Engineer: The target is a DUF4398 domain-containing protein from Acinetobacter dispersus: MEFQVKKAVILTLIFFLIGCHNSELKRLNNDLKNLEQKEQELAKEAEKAVENCDNAVQKFKDEEKQNKDNAQEFAKAAAEICQSSVDYKEKQLEVAEKILLVQVEIIAEESKGK

The starting nanobody is: QVQLQESGGGLVQAGGSLRLSCAASGSISTRSLTTWYRQAPGKQREWVATMYSLGGGLYASSVEGRFTLSRDNAKNTVYLQMNSLKPEDTAVYYCNLSLGGEEYWGQGTQVTVSS

Analyst: All structures and outcomes here are computed predictions, with no binding measurements behind them.

Engineer: Numbering sequentially along each chain, the first nanobody mutant has L to F at position 33, in CDR1, and Y to E at position 59, in CDR2. How does it fare?

Analyst: L33 rests against target A79 and E80, while Y59 grazes target F60. The mutant ranks lower. It has no reliable placement, so contacts cannot show which mutation is responsible.

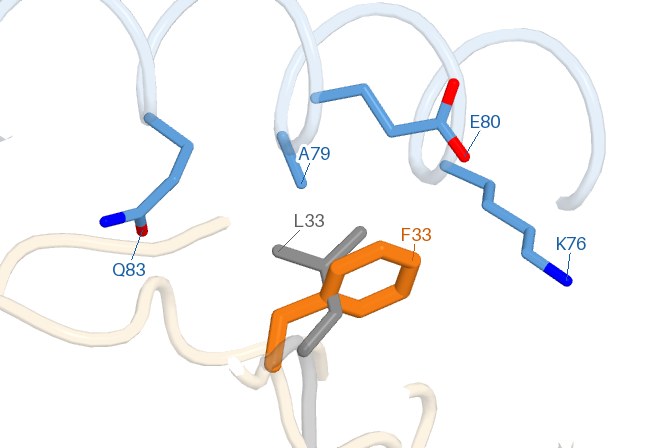
L to F at position 33, overlaid on the parent's pose near target A79 and E80, with the old side chain gray, the new orange and target residues blue. Each close-up shows one of several predicted models, with close polar atoms joined by dashes; the text counts only contacts that most of the models share.

Engineer: What about L to F at position 58, in CDR2?

Analyst: L58 covers a nonpolar patch of target V57, A75, A78 and A79. The mutation is predicted to be tolerated, without gain, so the parent stays. The ring reaches target F60 and gives up A75, apparently an even hydrophobic trade.

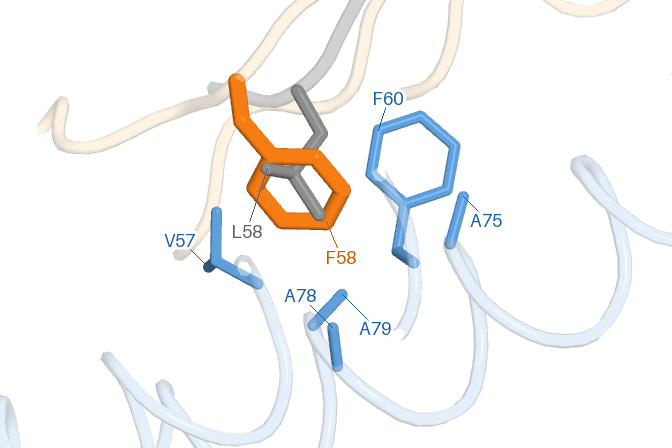
L to F at position 58, among target V57, F60, A75, A78 and A79.

Engineer: Suppose we combine S to N at position 32, L to N at position 33, T to F at position 50 and Y to I at position 52?

Analyst: S32 has no stable contact, and L33 meets target A79 and E80. In CDR2, T50 brushes target A79 and Y52 lies on A79 and C82. The combination is predicted to bind worse, and its position is uncertain. Disturbed packing around A79 is a possible cause.

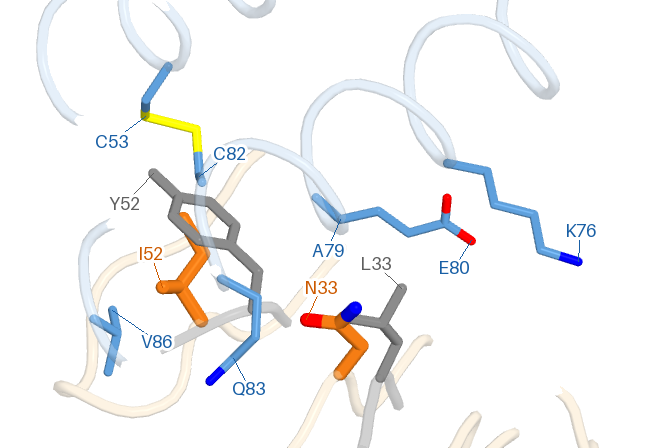
Y to I at position 52 and L to N at position 33, near target A79, E80 and C82.

Engineer: And T to M at position 50 with L to S at position 58?

Analyst: T50 only skims target A79, whereas L58 sits on the nonpolar patch. This pair ranks far lower, with no dependable binding mode. Small, polar serine probably covers the patch poorly, though methionine may contribute.

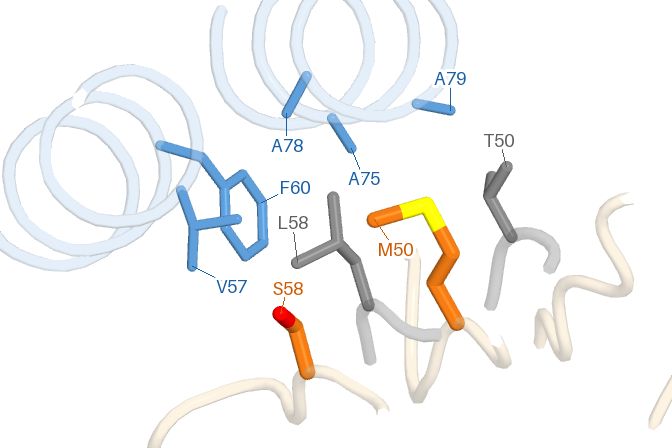
L to S at position 58 and T to M at position 50, near target V57, A75 and A79.

Engineer: What does Y to N at position 52 do alone?

Analyst: It replaces the ring lying on target A79 and C82, and is expected to hurt badly. No convincing complex emerges. Those small, nonpolar side chains likely need a larger, greasier partner than asparagine.

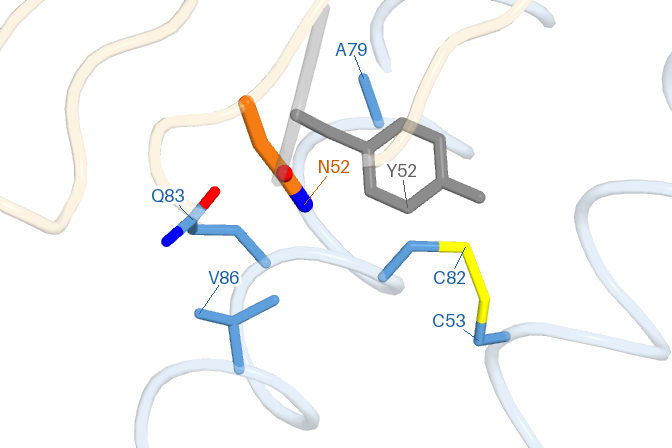
Y to N at position 52, overlaid on the parent's pose beside target A79 and C82.

Engineer: How about L to N at position 54, also in CDR2?

Analyst: L54 has no consistent partner. The mutant is predicted to bind more tightly and becomes the parent. N54 settles against target V86, L33 gains target Q83, and L58 trades target A78 for F60, while framework Y37 loses its packing on target Q72. A polar residue may suit this edge position better than an unengaged leucine.

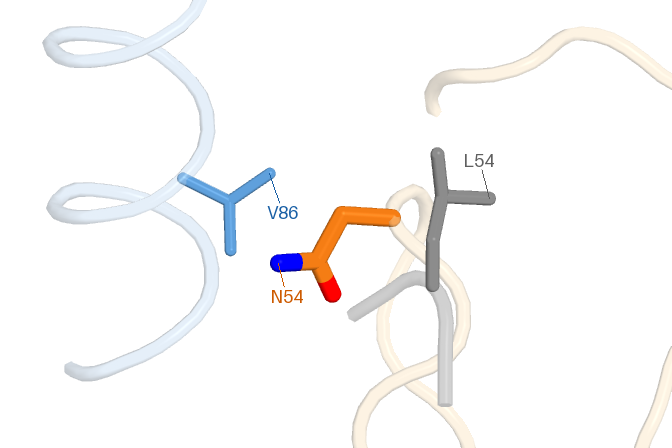
L to N at position 54, beside target V86.

Engineer: On that parent, what about S to R at position 53?

Analyst: S53 hydrogen-bonds to target Q83, including through backbone. Predicted binding is weaker. Arginine forms salt bridges with target D87 and E90, but merely leans on Q83, and N54 loses target V86. The charge pairs apparently do not repay the lost hydrogen bonds.

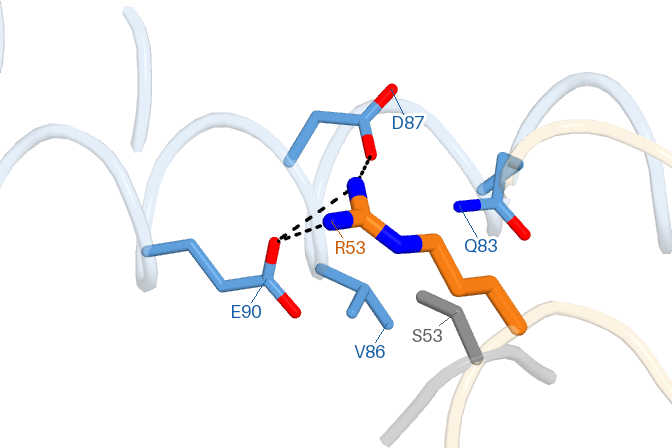
S to R at position 53, near target Q83, V86, D87 and E90.

Engineer: Take T to S at position 30, Y to M at position 52, G to Q at position 56 and S to N at position 98, in CDR3. What happens?

Analyst: Of these, only Y52 has steady contacts, with target A79 and C82. The mutant ranks about level and is not kept. In a shifted pose, S30 hydrogen-bonds to target E90, M52 covers target A78, A79 and C82, Q56 hardly reaches the target, and N98 stays free. Methionine seems able to replace the ring here, though losses such as S53's backbone bond to target Q83 may offset any gains.

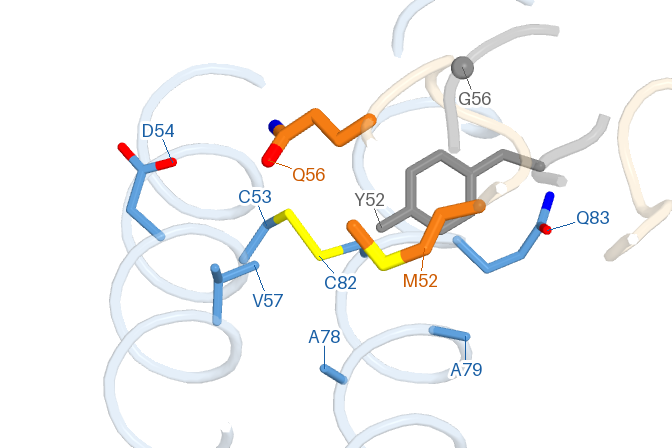
Y to M at position 52 and G to Q at position 56, near target V57, A78, A79 and C82.

Engineer: And T to S at position 50 with L to A at position 58?

Analyst: In this parent, T50 contacts target A79, and L58 contacts target V57, F60 and A75. The pair is predicted to be damaging and cannot be placed with confidence. Both side chains shrink, plausibly leaving nonpolar surface uncovered.

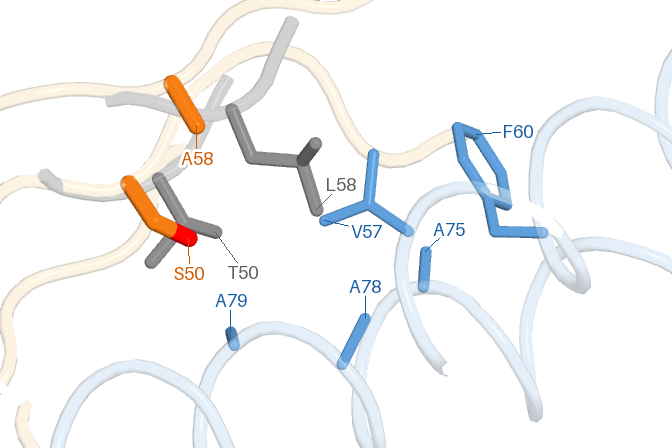
L to A at position 58 and T to S at position 50, near target V57, F60, A75 and A79.

Engineer: What about N to F at position 54 with Y to R at position 59?

Analyst: N54 rests on target V86, and Y59 lightly touches target F60. Much weaker binding is predicted. Without a trustworthy structure, the cause remains open.

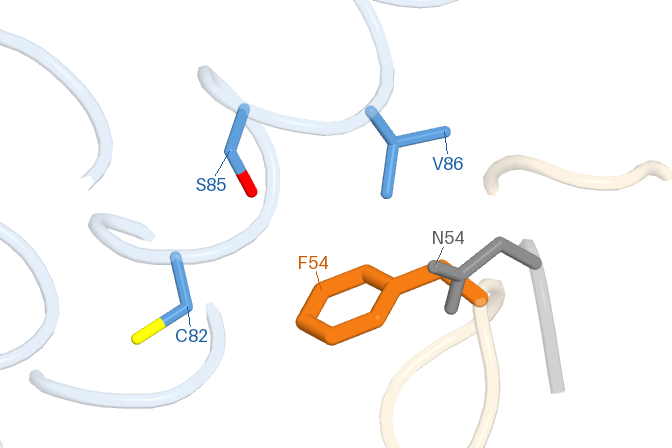
N to F at position 54, near target C82, S85 and V86.

Engineer: How do Y to L at position 52 and S to T at position 53 fare?

Analyst: Y52 covers target A79 and C82, and S53 bonds to target Q83. The mutant ranks far lower, with no settled pose. Although the chemistry is broadly similar, the branched side chains may fit poorly against this helix.

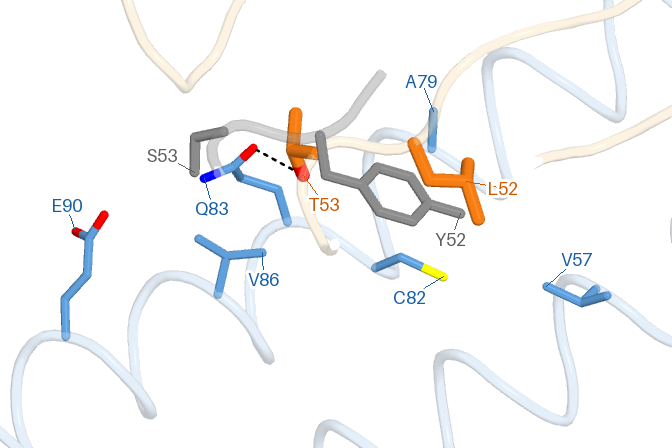
Y to L at position 52 and S to T at position 53, near target A79, C82 and Q83.

Engineer: And R to H at position 31 with N to V at position 54?

Analyst: R31 has no lasting contact, while N54 meets target V86. Together the mutations are predicted to be advantageous, and both carry forward. H31 and S32 make backbone hydrogen bonds with target Q83, which S53 releases. V54 sits free, and Y37 engages target Q72. CDR1's new hold on Q83 may explain the gain, but neither mutation is isolated.

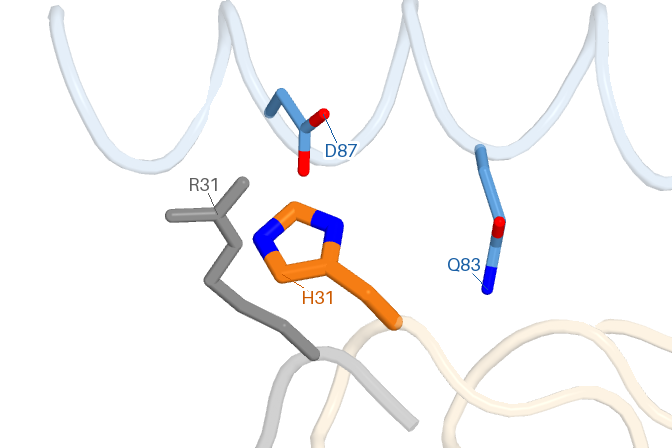
R to H at position 31, near target Q83 and D87.

Engineer: What do Y to M at position 52 and G to Q at position 56 do in this parent?

Analyst: Y52 now lies against target A79, C82 and Q83, with a backbone bond to Q83, and G56 has no regular partner. This mutant is predicted to bind far worse, and its placement is unresolved. The same pair was tolerated among other mutations, so its effect seems to depend on the surrounding sequence.

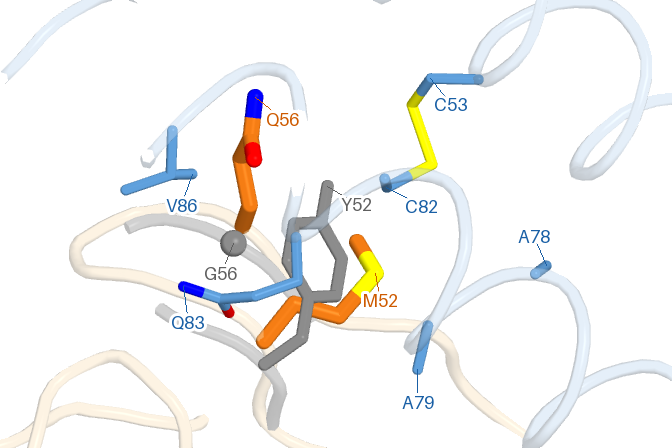
Y to M at position 52 and G to Q at position 56, near target A79, C82 and Q83.

Engineer: Consider L to Y at position 33, Y to M at position 52, V to N at position 54 and S to N at position 98. What is predicted?

Analyst: L33 touches target A79 and Q83, and Y52 touches those and C82. V54 and S98 are unengaged. The set ranks higher and becomes the parent. Y33 lies on target A79 and E80 and hydrogen-bonds to E80, while M52 spans target V57, A78, A79 and C82. N54 makes only glancing contact, N98 has no steady partner, and H31 swaps its backbone bond to target Q83 for a side-chain one. Broader nonpolar coverage and the bond to E80 plausibly help, though no single mutation can take the credit.

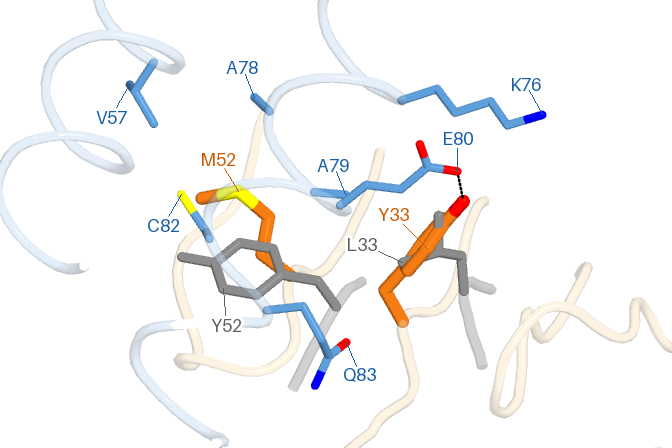
Y to M at position 52 and L to Y at position 33, near target V57, A78, A79, E80 and C82.

Engineer: What about L to N at position 58?

Analyst: L58 nestles against target V57, F60 and A75. The mutation is predicted to be severely damaging, leaving no credible pose. Asparagine is close to leucine in size but polar, which suggests that this patch needs hydrophobic character.

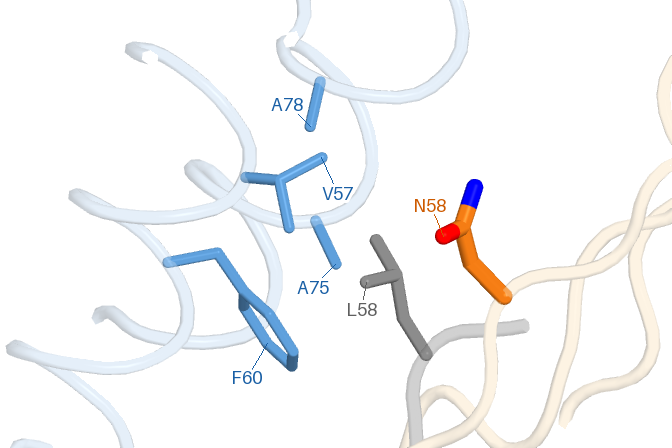
L to N at position 58, near target V57, F60 and A75.

Engineer: And T to I at position 30, H to N at position 31, Y to R at position 33 and T to S at position 50?

Analyst: T30 hydrogen-bonds to target E90, H31 to target Q83 and D87, and Y33 to target E80. T50 just brushes target A75 and A79. These mutations are expected to hurt greatly, and no clear arrangement emerges. Disruption of CDR1's hydrogen bonds is a likely reason.

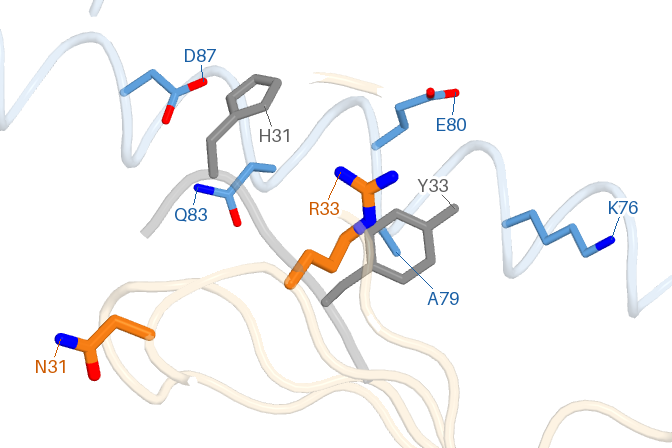
Y to R at position 33 and H to N at position 31, near target E80, Q83 and D87.

Engineer: How does S to L at position 53 compare?

Analyst: S53 again hydrogen-bonds to target Q83 in this parent. The mutant ranks lower. Leucine presses against target Q83 and V86 without that bond, and T30 loses target E90. As with arginine, added bulk seems a poor exchange for serine's hydroxyl.

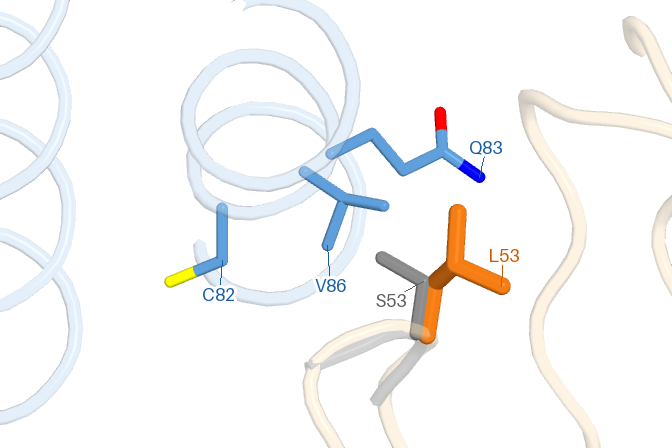
S to L at position 53, near target C82, Q83 and V86.

Engineer: Which design is best overall?

Analyst: The one carrying H31, Y33, M52, N54 and N98. It ranks far higher than the start, with moderate confidence in its predicted interface: QVQLQESGGGLVQAGGSLRLSCAASGSISTHSYTTWYRQAPGKQREWVATMMSNGGGLYASSVEGRFTLSRDNAKNTVYLQMNSLKPEDTAVYYCNLNLGGEEYWGQGTQVTVSS

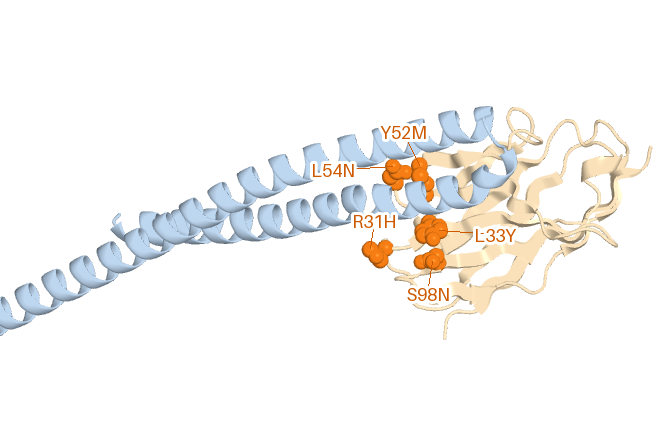
The final complex, with the target pale blue, the binder pale orange and side chains that differ from the start as orange spheres.

Engineer: What does this target want from a binder?

Analyst: The predictions favor hydrophobic cover for the target's helical patch of V57, F60, A75, A78, A79 and C82. On the binder, that means L or F at position 58 and Y or, depending on context, M at position 52. Framework W47, never varied, adds packing on target F60, A71, Q72 and A75.

Beside that patch, they favor hydrogen-bonding partners: binder Y33 for target E80, binder H31, S32 and a small S53 for target Q83, H31 also for target D87, and binder T30 for target E90. Asparagine is preferred to leucine at binder position 54.

They disfavor asparagine at binder positions 52 and 58, probably small residues at 58, and bulky ones at 53, even when these add salt bridges.